The target is the Ca2+/Na+ antiporter from Chryseobacterium.

Target sequence: MIEEIFTCTAVNSPENVSRIYKYEFRRIWKNNLDKNKKNLVWGIIFLALGSFLLFYRQPFGYFFVGSGLMYLVMFFNYITYYGKAKRKAETVLKKEAEKLQHHSKPLFWELTPTHFRFSDHRLDLKVAWKEITYCLSDNLYLYITIESLMHVVISKENTDEEHFDKTMAYLKHYARFQQI

Starting minibinder sequence: GVMSKSEVKEVIRILEEGLAGDRAAQRKAFAEVLERVEKSDVSPKSNRPELSYLNNLADLKKAIEKAGKDPPDEGVDEAYRKADDLRLFVRQLD

Here is the predicted structure of the unmutated complex.
């Protein structure tokens, strides 16, 4: 099995490219967005406490109101920054989708005992297994990283299950592979 | 001080080189990265959203600290998961 030449093709559509890109964007921002929710929670708590203290004429209430407002400013400042990053990412994605519509080409990869080859609408590369730095897999995607920090993404959703499993077997045998 | 994006890219490069090697190379890469990160301030900078990558760097530091003492495969794998998240985040900022 892994001693043979194995080739596979998969659908390369703007919809699939969009799904991959949005997944990666959401994955990398998740931790920061979760931490920013704490600013909102603390902002509300401090405003409520400060308002309560001021209602009962305790001057320390001004400190808590001020702190609460600062937390809210930080929360919305981060949301604005996230929004800018999201719009920039969507602009890049739109350009990639337009390229694919004009130069439609299926995804192709070839696995042999000597090399890995990958081809899509932007590139066609063939590399010896030693040029692959590492491979990572999650529940949805397979990431193959090549020396110059270029990576190739293969979608489990877009690939026949048997062909995806065979691709995984070659990568586990010939390259450094980690499950994430 | 706070680690710059260029310094974080160097940290990522070190980890990628270690991943290409055996477990000993990975451990050496973890030690080198931890030394660099131990000297830096990774505390949250909520008023500086352009420094949001520090949150990912802090998570990486914690994962490496766990892996470095008695590194089962799961601990090493988690550290590299955090490194990949950091890599992708910093790349998005370019």
């Amino acid at each position: 099995m892994i001693e043979e030449i194995f080739t596979c093709t998969a659908v390369n559509s703007p919809e699939n490219v969009s799904r991959i890109y949005k997944y990666e964007f959401r994955r990398i921002w998740k931790n920061n967005l979760d931490k920013n929710k704490k600013n909102l929670v603390w902002g509300i708590i401090f405003l409520a406490l400060g308002s309560f203290l001021l209602f009962y004429r305790q001057p320390f209430g001004y400190f808590f109101v001020g702190s609460g407002l600062m937390y809210l400013v930080m929360f919305f400042n981060y949301i604005t920054y996230y929004g800018k990053a999201k719009r920039k990412a969507e602009t890049v994605l739109k350009k990639e989708a337009e390229k694919l519509q004009h130069h439609s080409k299926p995804l192709f990869w070839e696995l042999t005992p000597t090399h890995f080859r990958f081809s899509d609408h932007r590139l066609d590369l063939k590399v010896a297994w030693k040029e692959i730095t590492y491979c990572l897999s999650d529940n949805l995607y397979l990431y193959i990283t090549i020396e110059s920090l270029m990576h190739v993404v293969i979608s489990k959703e877009n690939t026949d299950e048997e062909h995806f499993d065979k691709t995984m077997a070659y990568l586990k045998h010939y390259a450094r592979f980690q499950q994430i | 001080g706070v680690m710059s994006k260029s310094e974080v890219k160097e940290v990522i490069r070190i980890l990628e080189e270690g991943l290409a090697g055996d477990r000993a190379a990975q451990r050496k890469a973890f030690a080198e990265v931890l030394e660099r990160v131990e000297k830096s301030d990774v505390s949250p900078k909520s008023n500086r959203p352009e420094l949001s990558y520090l949150n990912n760097l802090a998570d990486l530091k914690k994962a490496i600290e766990k892996a470095g003492k008695d590194p089962p495969d799961e601990g090493v794998d988690e550290a590299y998961r955090k490194a990949d998240d950091l890599r992708l985040f910093v790349r998005q900022l370019d």

All structures and binding effects are computed rather than measured, and the predictions may be mistaken.

With Lys45 to Asn, Val76 to Leu, Ala83 to Leu and Asp84 to His, the binder is expected to bind far more tightly than the starting design. In binder helix 4, His84 gives up the aspartate's salt bridge to target Arg27 but lies against target Tyr143 as well as Leu136, while Leu83 reaches target Tyr134. Leu76 only grazes the target, and loop residue 45 makes no lasting contact. Better coverage of the hydrophobic strand surface may explain the gain, though no replacement is isolated. All four are carried forward in the running best.

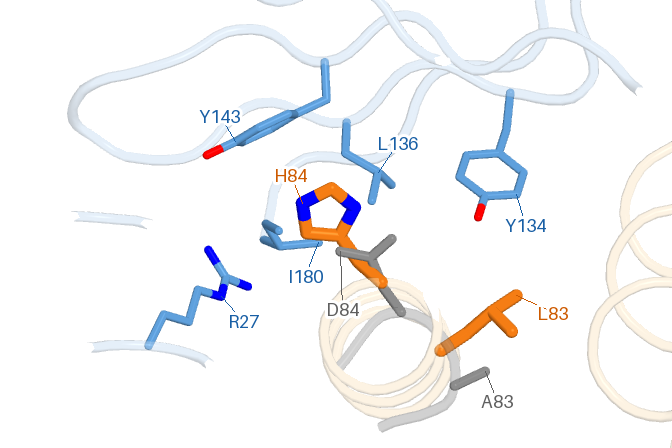
Asp84 to His and Ala83 to Leu, with old side chains gray, new ones orange, and target residues including Arg27, Tyr134, Leu136 and Tyr143 blue. Each close-up shows one of several predicted models, with close polar atoms joined by dashes; only those that persist from model to model count as bonds in the text.

Changing Pro49 to Val and Glu50 to Arg seems to hurt predicted binding greatly. Both original loop residues rest on target Tyr81, and the proline also meets target Tyr78. The mutant cannot be placed reliably, so its contacts are unknown. Proline's rigid ring may hold the loop against these aromatic residues, but the charge reversal could also matter.

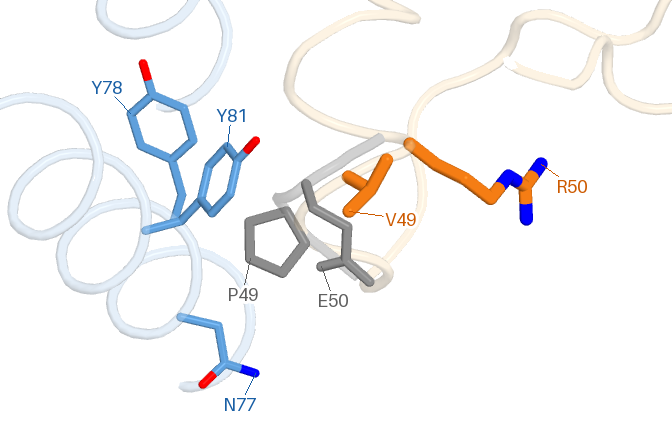
Pro49 to Val and Glu50 to Arg, with target Asn77, Tyr78 and Tyr81.

Computationally, the mutant carrying Arg81 to Asn, Leu83 to Gly, Asp85 to Gly and Leu88 to Ala binds very unfavorably compared with the running best. No dependable bound arrangement emerges. The replacements remove side chains that cover target Tyr134, pair with target Arg27, and contact target Glu24 and Ile28. Two glycines may also destabilize helix 4.

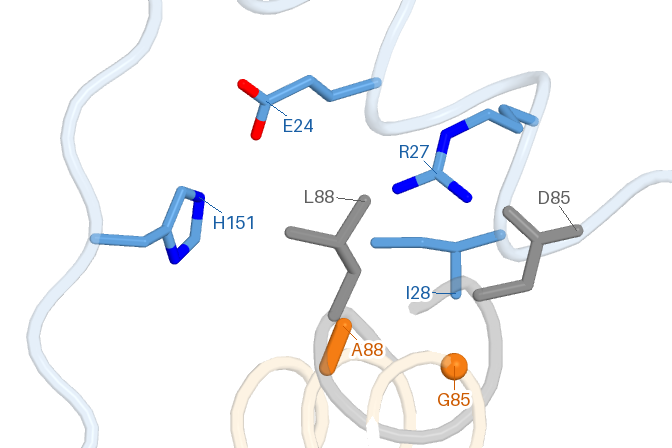
Leu88 to Ala and Asp85 to Gly, with target Glu24, Arg27, Ile28 and His151.

With Asp77 to Ser and Arg81 to Tyr, the binder is expected to bind about as tightly as the running best. Ser77 settles against target Gln178, and the tyrosine replaces a positive charge near target Arg27 with packing against that residue and target Ile180. Hydrogen bonds to target Tyr134 and Asn77 disappear elsewhere, perhaps cancelling the benefit. Neither replacement is kept.

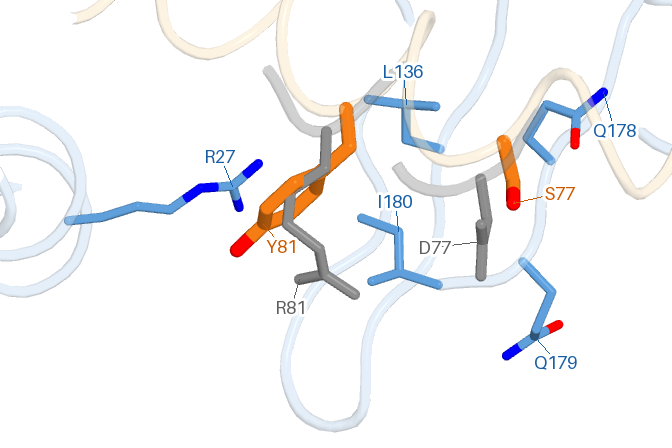
Arg81 to Tyr and Asp77 to Ser, with target Arg27, Gln178 and Ile180.

The Glu16 to Phe and Glu17 to Asp changes in helix 1 seem to hurt predicted binding. Phe16 contacts target Tyr134, Thr145 and Ser148 but cannot form the glutamate's hydrogen bond to Tyr134. Residue 17 stays off the interface. Binder Tyr80 and Leu83 also lose packing, suggesting that the bulky ring disturbs the fit of helix 4.

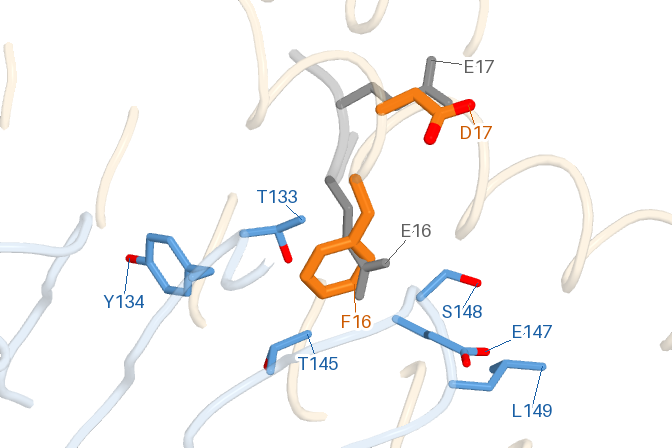
Glu16 to Phe and Glu17 to Asp, with target Thr133, Tyr134, Thr145 and Ser148.

Computationally, the mutant carrying Ala20 to Lys and Gln26 to Glu binds favorably compared with the running best. The original residues make little or no contact. Lys20 in helix 1 now forms salt bridges with target Glu131 and Glu147, and Glu26 in helix 2 forms one with target Arg176. These complementary charges plausibly outweigh binder Glu16's lost contact with target Tyr134. Both replacements join the running best.

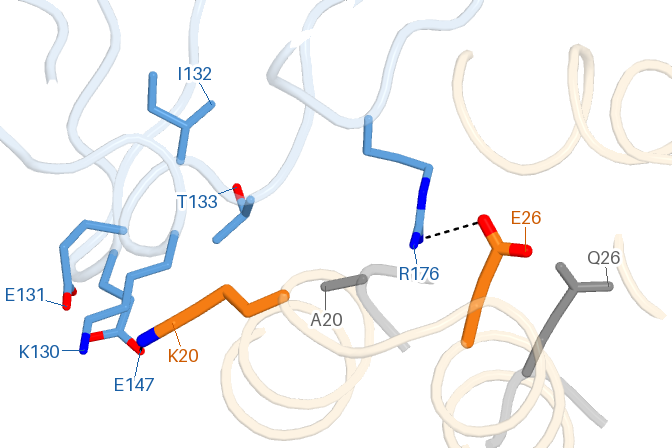
Ala20 to Lys and Gln26 to Glu, with target Glu131, Thr133, Glu147 and Arg176.

With Tyr80 to Phe and His84 to Ala, the binder is expected to bind far less tightly. Phe80 retains target Tyr134 and Gln178 but loses Leu136. Ala84 only brushes the strands, whereas histidine hydrogen-bonds to target Tyr134 and covers Leu136 and Tyr143. Trimming both side chains, a helical turn apart, probably leaves this patch poorly filled.

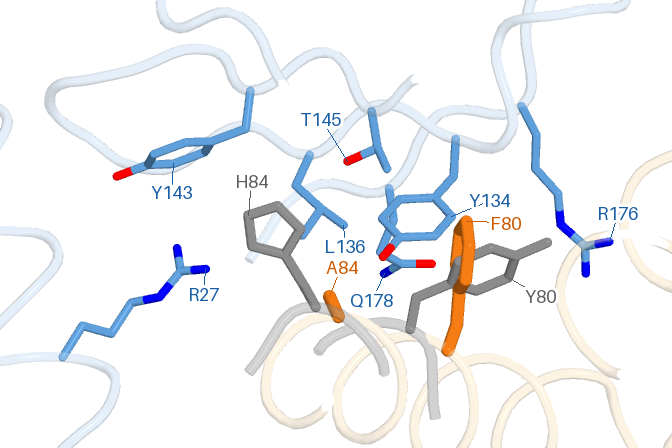
Tyr80 to Phe and His84 to Ala, with target Tyr134, Leu136, Tyr143 and Gln178.

Together, Arg23 to Lys, Arg48 to Leu, Asp77 to Ala and His84 to Ala seem to leave predicted binding about unchanged, and are not kept. Ala84 here packs against target Tyr134, Ala77 trades a hydrogen bond to target Gln178 for packing, and Lys23 and Leu48 make only glancing contact. New backbone hydrogen bonds to target Tyr78 and Asn32 may compensate for the missing histidine. His84 is thus dispensable in at least one setting that retains binder Tyr80.

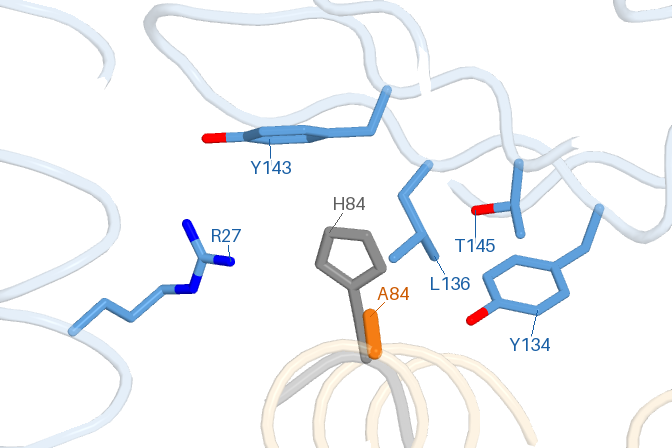
His84 to Ala, with target Tyr134, Leu136 and Tyr143.

Computationally, the mutant carrying Glu26 to Lys, Asp59 to Ala, Asp77 to Glu and Leu83 to Tyr binds comparably to the running best, which stands. Lys26 loses the salt bridge to target Arg176, and Ala59 the hydrogen bond to target Asn31. Glu77 shifts from target Gln178 to Ile180, while Tyr83 stays on target Tyr134. New hydrogen bonds from helix 3 to target Asn32 and Ile28 may offset the losses.

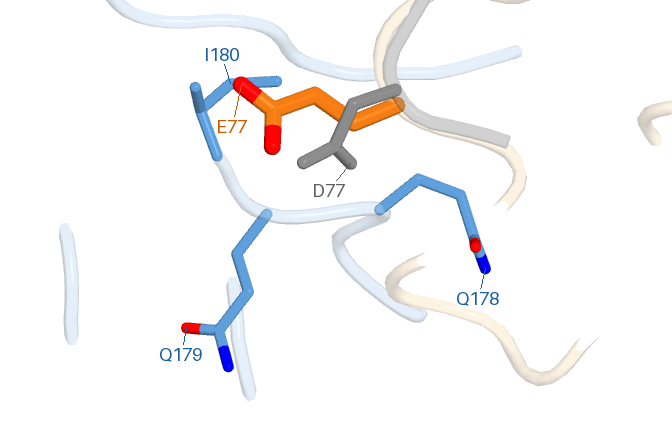
Asp77 to Glu, with target Gln178, Gln179 and Ile180.

With Leu83 to Phe and Gln92 to Glu, the binder is expected to bind about as tightly, and neither replacement is retained. Phe83 meets target Tyr134 as leucine does, suggesting that several large side chains suit this position. Glu92 keeps target Ile28 but loses packing with Phe25 and a hydrogen bond to Trp29, apparently at little net cost.

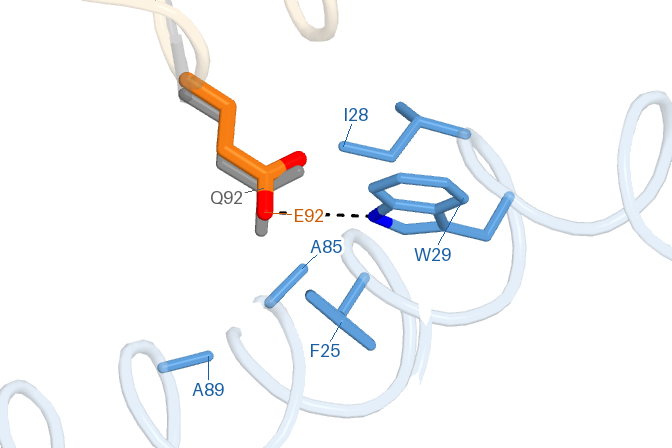
Gln92 to Glu, with target Phe25, Ile28 and Trp29.

The Asp77 to Leu and Asp85 to Glu changes seem to hurt predicted binding severely. Leu77 lies against target Gln178 without the aspartate's hydrogen bond. Glu85 keeps the salt bridge to target Arg27 but no longer packs against it, and binder Arg23 leaves target Arg176. These modest contact changes do not readily explain so large a drop.

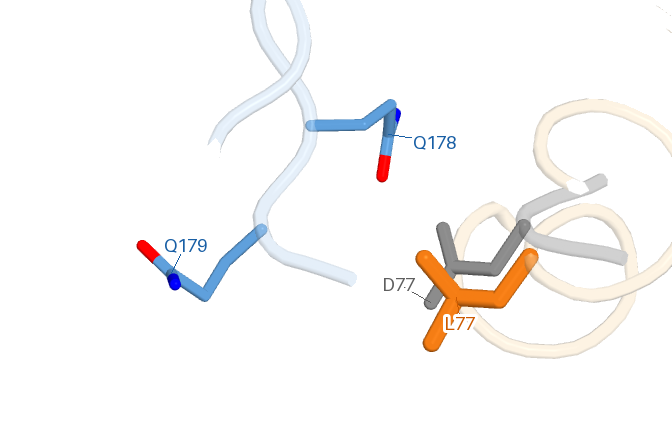
Asp77 to Leu, with target Gln178 and Gln179.

Computationally, the mutant carrying Glu26 to Tyr, Leu76 to Gln, Arg81 to Thr and Arg87 to Met binds unfavorably compared with the running best. Arg87 lies along target Thr145, Leu149 and Met150 and hydrogen-bonds to the Met150 backbone; methionine retains only the Leu149 contact. Tyr26 loses the salt bridge to target Arg176, Thr81 loosens from target Ile180, and residue 76 remains marginal. Several losses may add up.

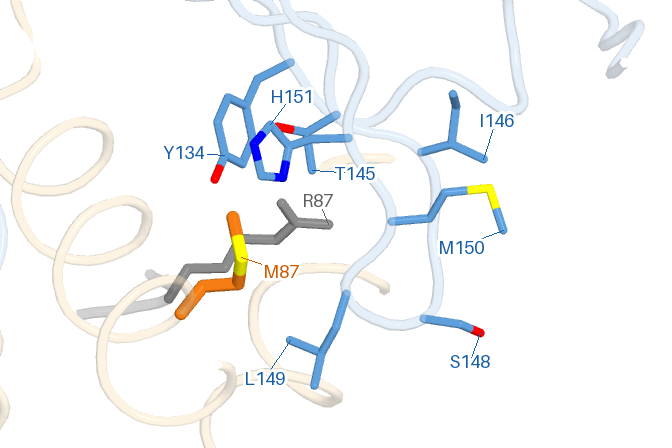
Arg87 to Met, with target Thr145, Leu149 and Met150.

With Lys20 to Arg and Asp85 to Glu, the binder is expected to bind about as tightly, leaving the running best unchanged. Arg20 touches target Glu131 and Thr133 without the lysine's salt bridges, and Glu85 scarcely reaches target Arg27. These ion pairs therefore appear dispensable here. The tolerance of Glu85 suggests that its earlier, poorly ranked pairing with Leu77 reflects the leucine or the combination.

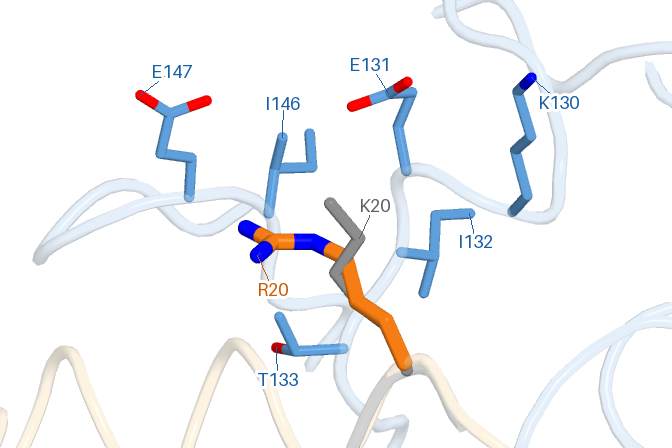
Lys20 to Arg, with target Glu131, Thr133 and Glu147.

Combining Asn47 to Gln, Arg81 to Val, His84 to Phe and Phe89 to Trp seems to hurt predicted binding. Phe84 spreads across more of the target but cannot hydrogen-bond to target Tyr134, and Gln47 in the loop loses target Met74. Val81 keeps target Ile180, and Trp89 keeps target Ile28 and Trp29. The larger rings may shift the binder's seating, since contacts with target Asn77, Arg176 and Gln178 are lost elsewhere.

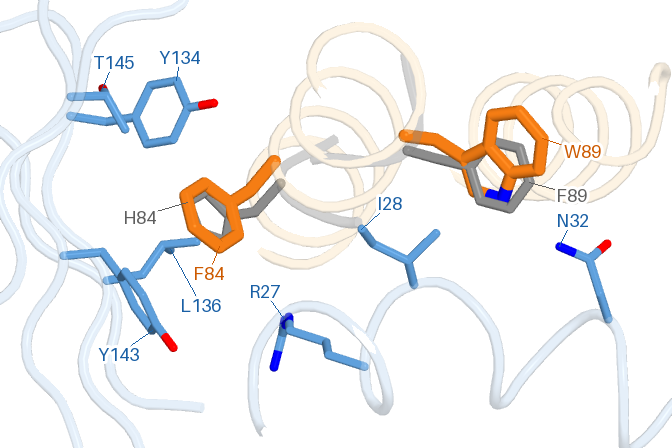
His84 to Phe and Phe89 to Trp, with target Arg27, Ile28, Tyr134, Leu136 and Tyr143.

Computationally, the mutant carrying Asp77 to Ser and Arg81 to Phe binds favorably compared with the running best. Where arginine packs only against target Ile180, Phe81 also covers target Leu136, Ser137 and Asp138. Ser77 fits against target Gln178 and hydrogen-bonds to it through the backbone. The ring plausibly extends the hydrophobic contact along the strands. The earlier, neutral serine and tyrosine pair sits in a different background, so the difference cannot be assigned to the tyrosine hydroxyl alone. Both replacements are carried forward.

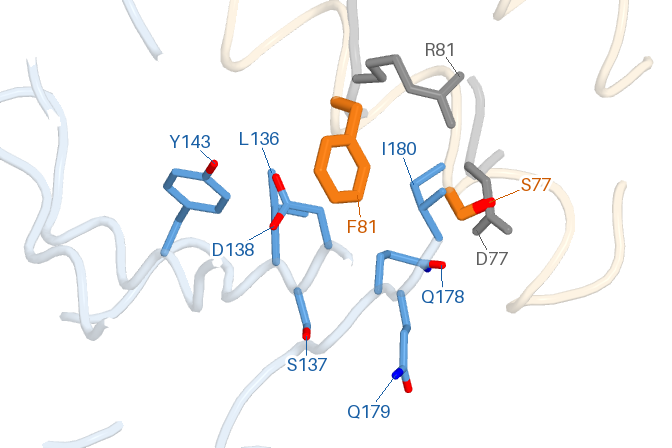
Arg81 to Phe and Asp77 to Ser, with target Leu136, Ser137, Asp138, Gln178 and Ile180.

With Glu16 to Leu, Arg23 to Glu, Ser77 to Gln and Phe89 to Trp, the binder is expected to bind less tightly. Arg23 packs against target Arg176 despite their like charges, whereas Glu23 forms no stable contact. Gln77 leaves target Gln178 for the backbone of Gln179. Leu16 adds packing with target Tyr134 and Ser148, and Trp89 gains no new partner. Lost hydrogen bonds from helix 3 to target Asn31 and Asn32 may contribute to the decline.

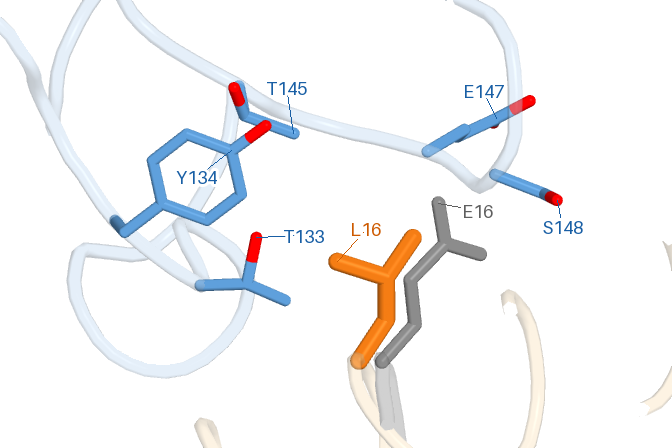
Glu16 to Leu, with target Thr133, Tyr134 and Ser148.

The Glu26 to Tyr and Leu76 to Phe changes seem to hurt predicted binding. Phe76 makes fuller contact with target Gln178, but Tyr26 abandons the salt bridge to target Arg176, and binder His84 loses its hydrogen bond to target Tyr134. These polar losses may be responsible, although the neutral mutant containing Lys26 indicates that the salt bridge is not always required.

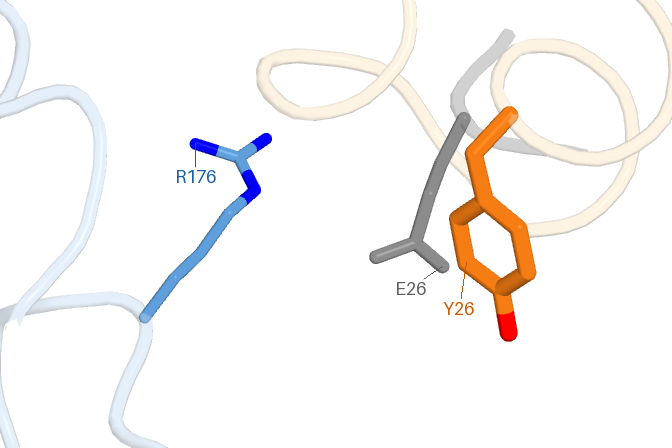
Glu26 to Tyr, with target Arg176.

Computationally, the mutant carrying Arg87 to Phe and Leu93 to Ala binds unfavorably compared with the running best. Residue 87 moves from target Tyr134 to Leu149, and Ala93 loses a faint contact with target Tyr81. As in the methionine mutant, a nonpolar side chain may substitute poorly for the long, polar Arg87, though neither mutant isolates it.

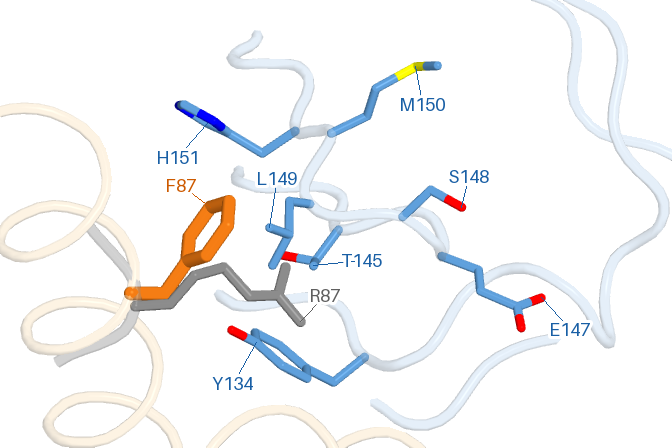
Arg87 to Phe, with target Tyr134, Leu149 and His151.

The best design overall is the running best completed by Asp77 to Ser and Arg81 to Phe. It also carries Ala20 to Lys, Gln26 to Glu, Lys45 to Asn, Val76 to Leu, Ala83 to Leu and Asp84 to His. Its interface is modelled with confidence, and it is predicted to bind far better than the starting design.

Final sequence: GVMSKSEVKEVIRILEEGLKGDRAAERKAFAEVLERVEKSDVSPNSNRPELSYLNNLADLKKAIEKAGKDPPDEGLSEAYFKLHDLRLFVRQLD

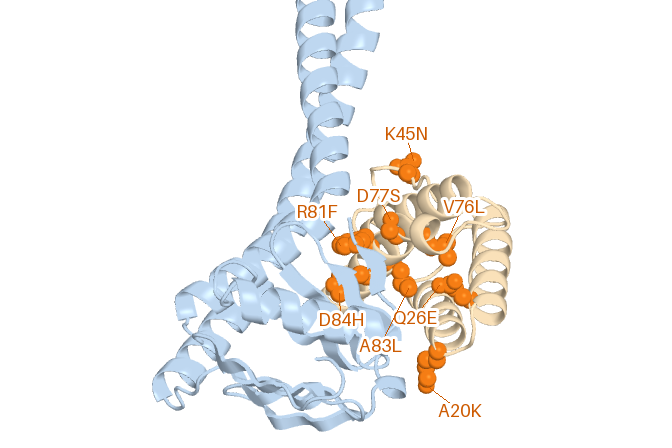
The final complex, with the target pale blue, the binder pale orange and side chains that differ from the start as orange spheres.

The predictions favor a binder whose helix 4 covers the target's Tyr134, Leu136, Tyr143 and Ile180 with rings: Tyr80, Phe81 and His84, the last also offering a hydrogen bond. A small serine at binder position 77 suits target Gln178, and position 83 accepts leucine or an aromatic residue. Further along, binder Asp85 pairs with target Arg27, while hydrophobic Leu88 and Phe89 cover the target helix around Ile28. Binder Pro49 rests on target Tyr78 and Tyr81, and polar helix 3 residues bond to target Asn31 and Asn32. Complementary charges are favored as a pair, with binder Lys20 near target Glu147 and binder Glu26 near target Arg176, although individual salt bridges can be spared.

The predictions most strongly disfavor stripping helix 4 down to glycine and alanine, trimming binder positions 80 and 84 together, replacing Pro49 and Glu50 with valine and arginine, and combining Leu77 with Glu85. Mutants with nonpolar residues at binder position 16 or 87, tyrosine at 26 or tryptophan at 89 also rank lower each time. All of these occur alongside other replacements, so the cautions apply most firmly to the combinations tried.